The binder covers a largely helical surface on a DUF6247 family protein from Nocardiopsis, where hydrophobic side chains lie among histidines and charged residues. The target sequence may represent only one domain of the protein.

The target: MGEPLFDEPGRALIEQPPPNVAALRAAVAQIAPSRLPEFHSHLAEATTNAESTGSLAPIRAFTHHWSTVVAITRFPERESRLRELEAVVDSGSPDSRAAIKEIQALLAQAETDAGL

The starting design, an 88-residue minibinder: MSLRRKPEKILEKMSAGSGSEAAEYLLELIEEYGDDGEFPYDKIKPAIEENEELSEEVKEEALDIARYINWRYFSSSSSSSKKKKKKK

This is the structural model for those sequences.
Amino acid sequence: MGEPLFDEPGRALIEQPPPNVAALRAAVAQIAPSRLPEFHSHLAEATTNAESTGSLAPIRAFTHHWSTVVAITRFPERESRLRELEAVVDSGSPDSRAAIKEIQALLAQAETDAGL
Amino acid sequence: MSLRRKPEKILEKMSAGSGSEAAEYLLELIEEYGDDGEFPYDKIKPAIEENEELSEEVKEEALDIARYINWRYFSSSSSSSKKKKKKK
Repeated sequence: MGEPLFDEPGRALIEQPPPNVAALRAAVAQIAPSRLPEFHSHLAEATTNAESTGSLAPIRAFTHHWSTVVAITRFPERESRLRELEAVVDSGSPDSRAAIKEIQALLAQAETDAGL
Repeated sequence: MSLRRKPEKILEKMSAGSGSEAAEYLLELIEEYGDDGEFPYDKIKPAIEENEELSEEVKEEALDIARYINWRYFSSSSSSSKKKKKKK
């Protein structure tokens, strides 16, 4: 408690994994095991779409998405903030527009941190 | 299923809760280009950008919301599947 994850140096739960399915599954299992069902459901959809189209693009979209998720979730304060902001939007709050802008900033930072 | 495969619910709440013209417009685009299992960002984004009737502020808000929904529902990279709305 009291850790200034605000600056993020050295306070991540894990190092950012490379953007492949096996590394991302291991990361999710370690830092957010409750999200494994969601991870598996999204992977199944991406795999089905790759088979239907004959393209790896759906798999690359999957790894991009989950790399971004892990880049946020590996910092507990960032994950908590994202959940708060999503709840604001889900409620239809007058603060939804501001919440979405903050979510977009978190996502942009996460993509940078993940090397995307 | 907790994945919220219905972006319409979020947009409906934003429209009703904050009176967002951008959210209302996105609902129309989803009816035109998508189905309940897909958010076709590749079609929605240019439709917003090409719209000449909406103010730039409303278009910017619509793009912000669309990017958020696209990321949250993770279905924008799907191919045009058989679940896409049929033209009638």

The binder meets this surface mainly with its fourth helix and the loop that follows, with some help from its first helix. Each round edits the working design, meaning the best one so far. All structures and binding effects described here are computed, and none is measured.

## Round 1: Position 72

What happens when R72A shortens an arginine on the binder's fourth helix? The variant scores below the starting design. Arg72 forms a salt bridge with the target's Asp90, whereas alanine makes no lasting contact. The lost charge pair is the likely cost, and Arg72 stays.

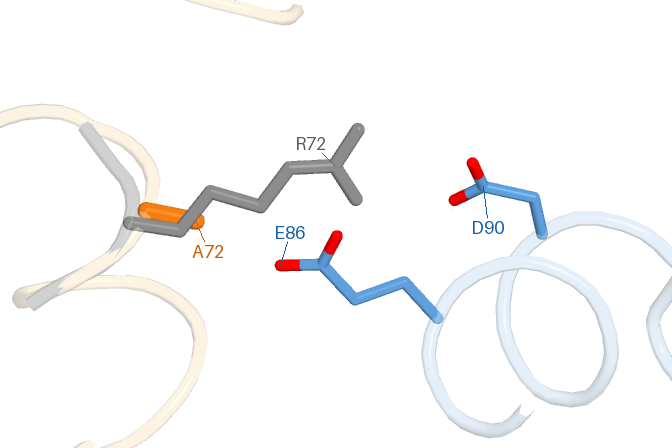
R72A near the target's Glu86 and Asp90, with the old side chain in gray, the new one in orange and target residues in blue. Each close-up shows one of several predicted models, with close polar atoms joined by dashes; the discussion ignores those that don't recur across predictions.

## Round 2: Position 71

How does W71F, a smaller aromatic ring on the same helix, compare? It is predicted to be advantageous and enters the working design. Tryptophan rests against the target's His65, Thr68 and Leu107, with a backbone hydrogen bond to His65. Phenylalanine gives up that bond but keeps the packing and adds the target's Val69, while the binder's Met14 gains contact with the target's Val89. The compact ring seems to fit this mostly nonpolar patch better.

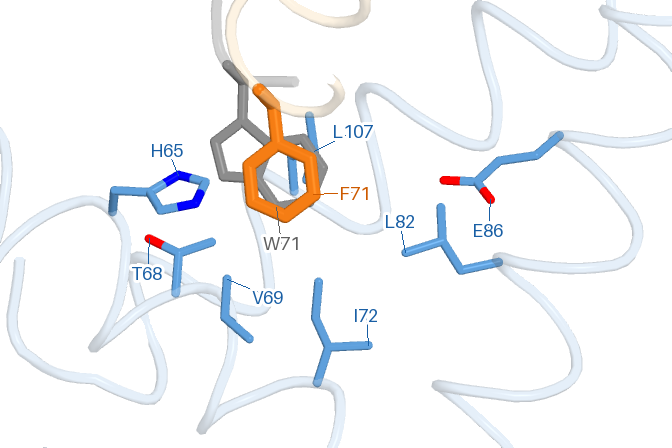
W71F among the target's His65, Thr68, Val69, Ile72 and Leu107.

## Round 3: Position 74

What does F74Y do by adding a hydroxyl in the loop after the fourth helix? The prediction is that it is damaging, so Phe74 remains. Phenylalanine nestles among the target's His42, Ala61, Phe62 and His65, with a backbone hydrogen bond to His42. Tyrosine keeps the histidine packing and hydrogen-bonds to the target's Glu38, but loses Ala61, Phe62 and the backbone bond. The binder's Ser76 also lets go of the target's Glu45 and Asn49. The hydroxyl probably keeps the ring from settling against the nonpolar residues.

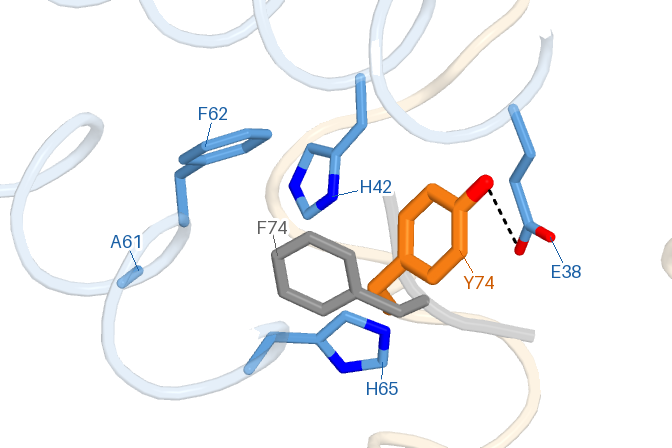
F74Y with the target's Glu38, His42, Ala61, Phe62 and His65.

## Round 4: Position 78

Does S78A, farther along that loop, make a difference? It scores level with the working design and is not kept. Although Ser78 hydrogen-bonds to the target's Asn49 in the starting design, it has no stable partner by now, and alanine only grazes Asn49. There appears to be little to lose here.

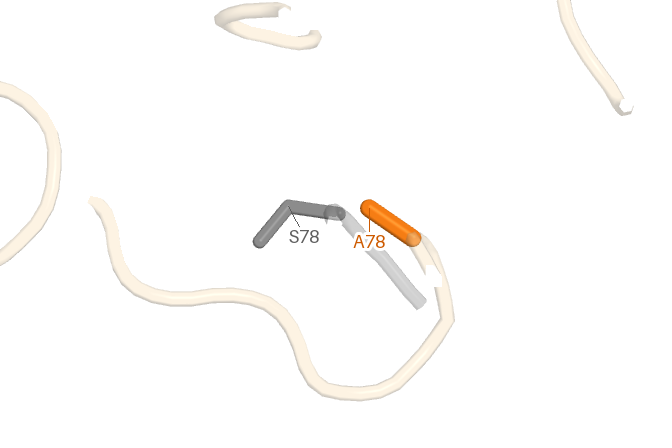
S78A, with no target residue near enough to draw.

## Round 5: Positions 71 and 72

How does the fourth helix take F71H+R72A? The pair scores far below the working design and is dropped. The binder cannot be placed reliably, so the new contacts are unknown. Removing both the hydrophobic ring and the salt bridge to the target's Asp90 is a plausible cause, though this round cannot divide the blame.

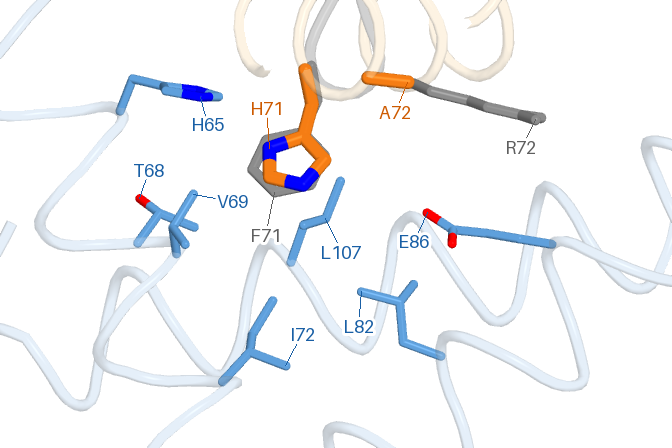
F71H+R72A near the target's His65, Thr68, Val69, Glu86 and Leu107.

## Round 6: Position 67

What if R67I puts a branched hydrophobic residue on the fourth helix? The edit is predicted to be tolerated, without a gain, and Arg67 stays. Arginine lies along the target's Gln104 and Leu107 and pairs with its Glu111. Isoleucine merely brushes the first two, and the binder's Ser76 loses its backbone bond to the target's Asn49. This salt bridge looks dispensable, although the contacts do not show why.

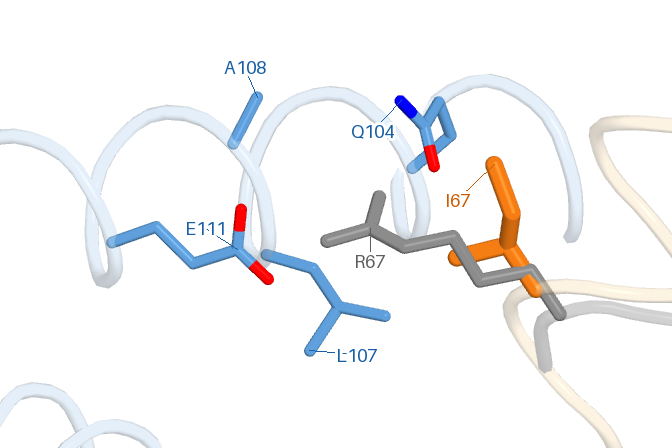
R67I beside the target's Gln104, Leu107 and Glu111.

## Round 7: Position 61

What follows from E61R, a charge reversal earlier in that helix? It scores below the working design, which keeps Glu61. Glutamate forms a salt bridge with the target's Arg97. Arginine still touches Arg97, but sets positive charge against positive charge, which probably explains the decline. The binder's Tyr68 also trades the target's Ile100 for Val89, and the binder's Met14 loses that valine.

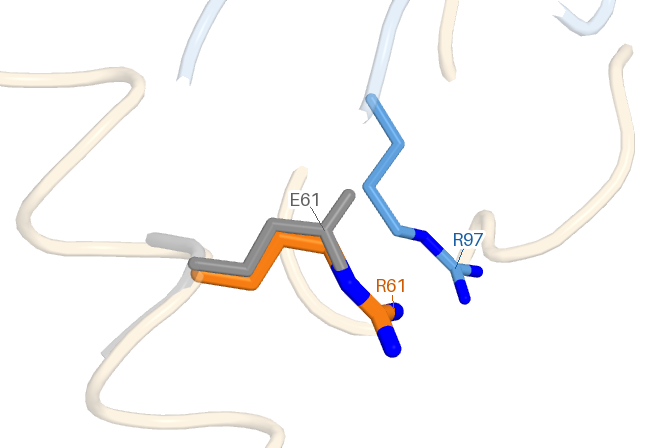
E61R next to the target's Arg97.

## Round 8: Position 71

How does F71H fare on its own? It is predicted to be severely damaging and is discarded. Of phenylalanine's partners on the target (His65, Thr68, Val69 and Leu107), histidine retains only Leu107. The binder's Phe74 also loses its backbone bond to the target's His42. A smaller, polar ring seems a poor match for this patch, and could account for much of the loss in round 5.

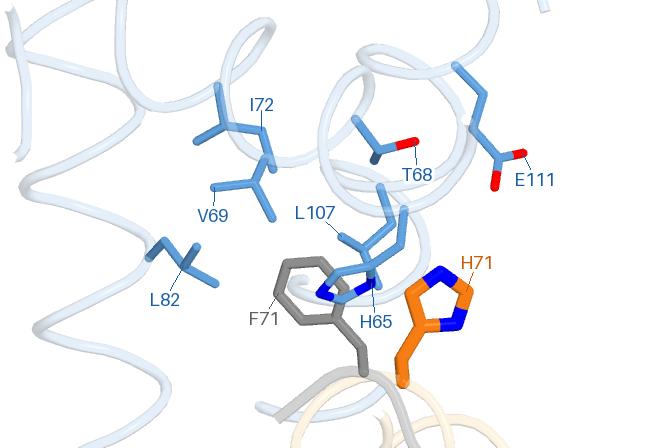
F71H among the target's His65, Thr68, Val69 and Leu107.

## Round 9: Positions 74 and 82

What comes of F74Y+K82A, both beyond the fourth helix? This variant scores below the working design, and neither edit is kept. Tyrosine again reaches the target's Glu38 while leaving its Ala61 and Phe62, and the binder's Ser76 loses the same contacts as in round 3. Position 82 has no lasting partner as lysine or alanine, so tyrosine is the likely cause.

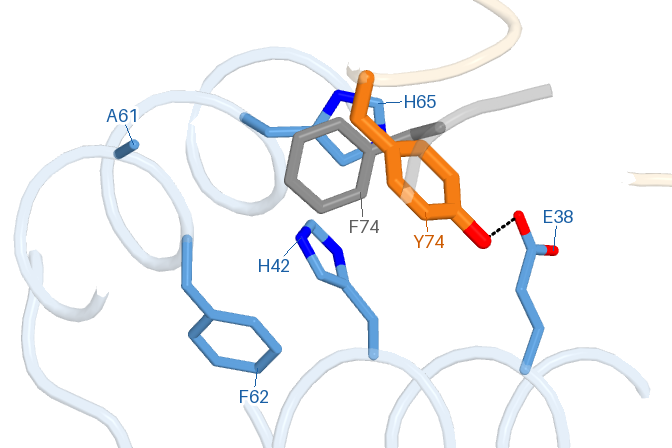
F74Y with the target's Glu38, His42, Ala61, Phe62 and His65.

## Round 10: Positions 72 and 74

Where does R72E+F74N leave the design? The combination scores far below the working design and is set aside. Glutamate gives up the salt bridge to the target's Asp90 and sits against its similarly charged Glu86. Asparagine holds none of phenylalanine's contacts, and the binder shifts on the target. Repulsion and lost packing probably both contribute, despite a new hydrogen bond from the binder's Ser75 to the target's His42.

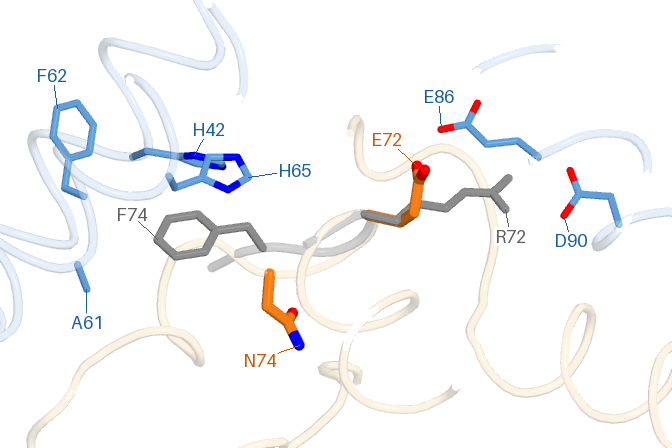
R72E+F74N near the target's His42, Phe62, His65, Glu86 and Asp90.

## Round 11: Position 74

And what of F74N alone? It is predicted to be damaging, though less so than the previous pair, and Phe74 stays. Asparagine only skims the target's His42, apparently too small and polar to replace the ring. The binder shifts, bringing its own Glu38 near the like-charged target Glu45. The milder outcome suggests that R72E adds a cost in round 10.

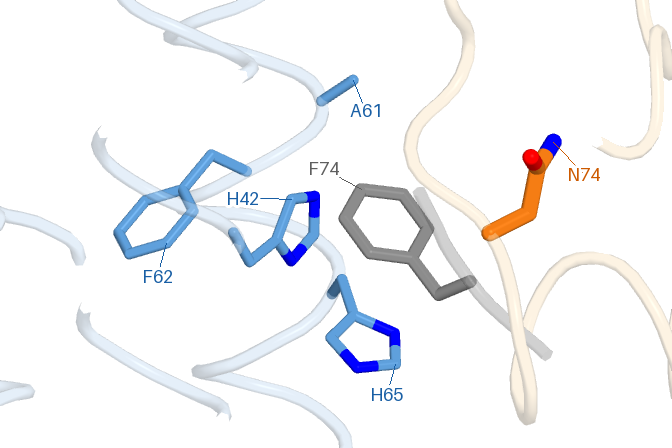
F74N beside the target's His42, Ala61, Phe62 and His65.

## Round 12: Positions 13 and 71

What is the effect of K13R+F71S, on the first and fourth helices? Together they score far below the working design and are dropped. Arg13 hydrogen-bonds to the backbone of the target's Asp90 and rests on its Ser91, both of which lysine only grazes. Ser71, however, scarcely reaches the target's His65 and Leu107. The binder moves, separating its Tyr68 from the target's Glu86 and its Phe74 from the target's His42. Round 8 points to the missing ring as the likelier cause, but neither edit is tested alone.

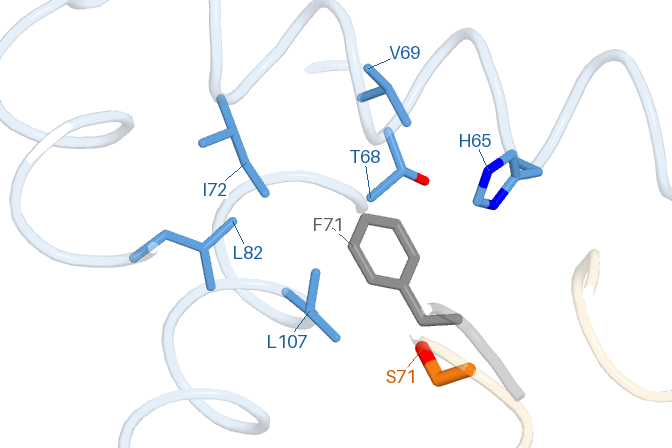
F71S among the target's His65, Thr68, Val69 and Leu107.

## Round 13: Positions 67 and 86

How does R67K+K86A, in the fourth helix and the tail, turn out? It scores above the working design, and both edits are carried forward. Lys67 keeps arginine's salt bridge to the target's Glu111 and its packing on Leu107, but leaves Gln104. The binder's position 86 has no steady contact before or after. In the loop, the binder's Ser75 settles against the target's His42 while its Ser76 releases the target's Glu45 and Asn49. These changes do not clearly explain the gain, and neither edit can take the credit alone.

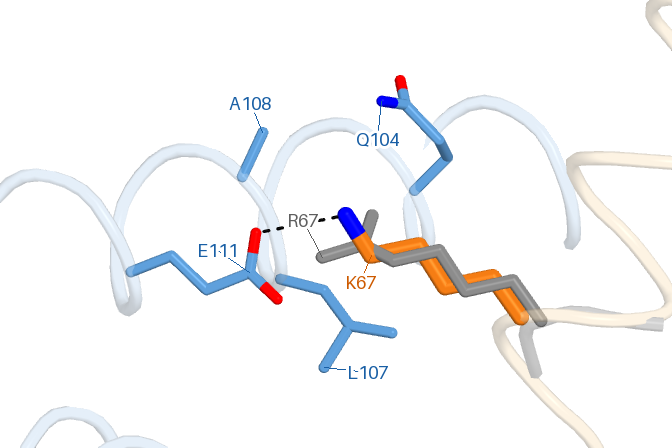
R67K beside the target's Gln104, Leu107 and Glu111.

## Round 14: Position 81

Does S81L, a larger hydrophobic residue in the tail, matter? It is predicted to be tolerated, with no advantage, and is not adopted. Neither serine nor leucine holds on to the target, so the added bulk seems to have nothing to pack against. Minor contact changes elsewhere have no apparent net effect.

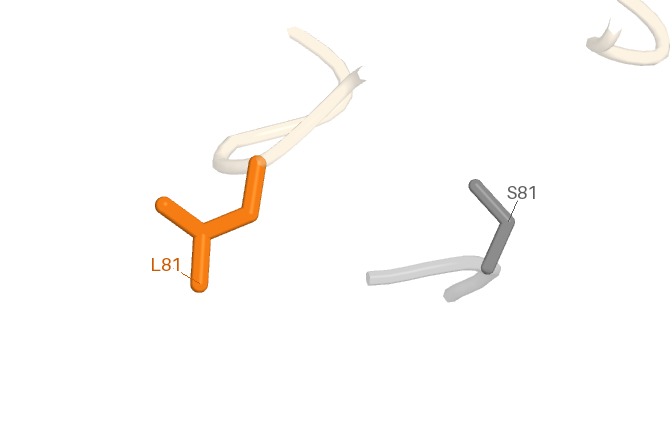
S81L, with the old binder laid onto the new pose and no target residue close enough to draw.

## Round 15: Position 82

What does K82A do by itself? It scores about even with the working design, so Lys82 remains. Neither side chain engages the target, which supports the reading that tyrosine causes the decline in round 9.

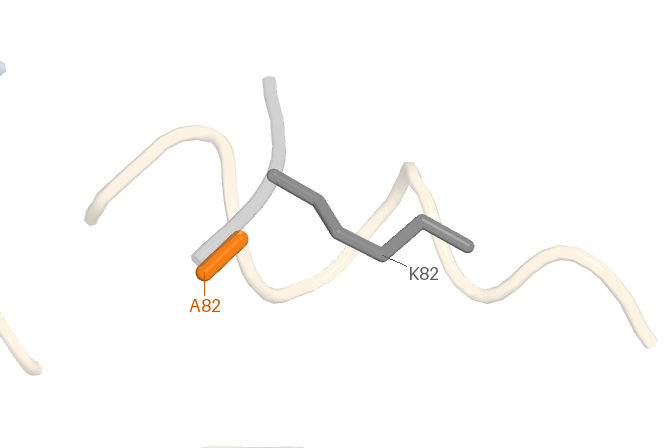
K82A, with the old binder laid onto the new pose and no target residue near enough to show.

## Round 16: Positions 19 and 64

What results from G19H+D64E, in an early loop and the fourth helix? The pair is predicted to be damaging and is not kept. Position 19 finds no partner either way. Glu64 retains aspartate's contact with the target's Gln104 and adds a salt bridge to its Lys101. However, the binder's Lys67, Phe71 and Ser75 lose the target's Leu107, Ile72 and His42, respectively. The lost packing may outweigh the new charge pair, though either edit could be responsible.

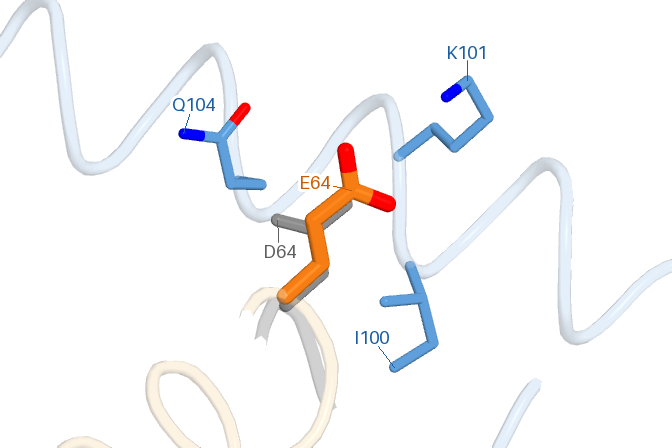
D64E near the target's Ile100, Lys101 and Gln104.

## Round 17: Position 84

How does the design respond to K84N in its tail? The variant scores on a par with the working design, which stays unchanged. Neither residue makes a lasting target contact. The binder's Ser76 regains the target's Glu45 and Asn49 as its Ser75 leaves the target's His42, suggesting that these loop contacts can be exchanged at little cost.

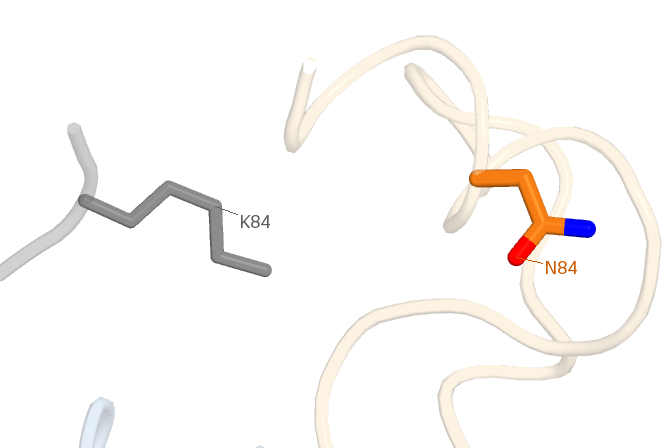
K84N, with the old binder laid onto the new pose and no target residue within drawing range.

## Round 18: Positions 20 and 74

What happens with S20K+F74Y, two loop edits? They are predicted to be highly damaging, and neither is kept. Lys20 loses serine's faint contact with the target's Arg97, and Tyr74 packs only against the target's His42. The binder's Lys67, Phe71 and Ser75 lose the same packing as in round 16, although its Glu57 gains a salt bridge to the target's Arg97. Tyrosine again looks unsuitable, but the larger decline could reflect S20K or the changed working design.

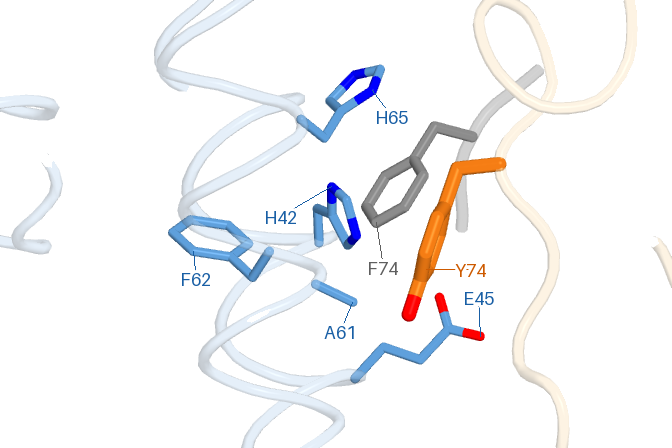
F74Y with the target's His42, Glu45, Ala61, Phe62 and His65.

## What the predictions favor

The best design is the one from round 13, carrying R67K+W71F+K86A. It scores far above the starting design, and its interface is predicted with confidence.

The final sequence: MSLRRKPEKILEKMSAGSGSEAAEYLLELIEEYGDDGEFPYDKIKPAIEENEELSEEVKEEALDIAKYINFRYFSSSSSSSKKKKAKK

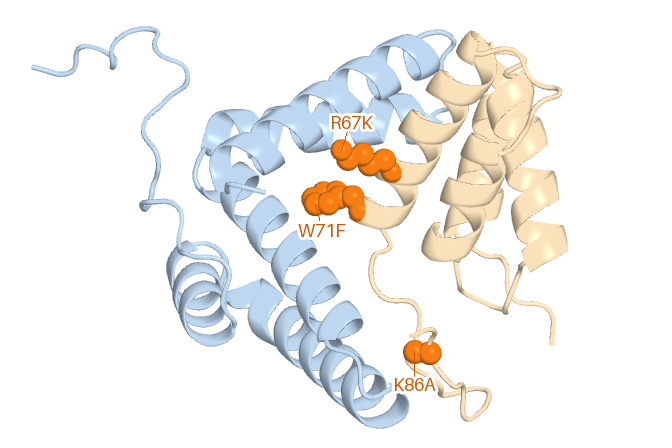
The final complex, with the target in pale blue, the binder in pale orange and side chains that differ from the start as orange spheres.

Above all, the predictions favor phenylalanine at binder positions 71 and 74. Phe71 lies against the target's His65, Thr68, Val69, Ile72 and Leu107, while Phe74 sits among its His42, Ala61, Phe62 and His65. The binder's Met14, Ile65 and Tyr68 add packing around the target's Ile100, though they are never edited.

Around these contacts, the predictions favor complementary charges: a positive side chain at binder position 72 for the target's Asp90, and a negative one at binder position 61 for the target's Arg97. Binder position 67 is more permissive, with lysine in the best design, and the tested tail positions 78, 81, 82 and 84 seem to matter little.

The changes to avoid are polar side chains or a return to bulky tryptophan at binder position 71, tyrosine or asparagine at 74, and charge reversals at 61 or 72. In these models, a new hydrogen bond or salt bridge does not make up for lost packing around either phenylalanine.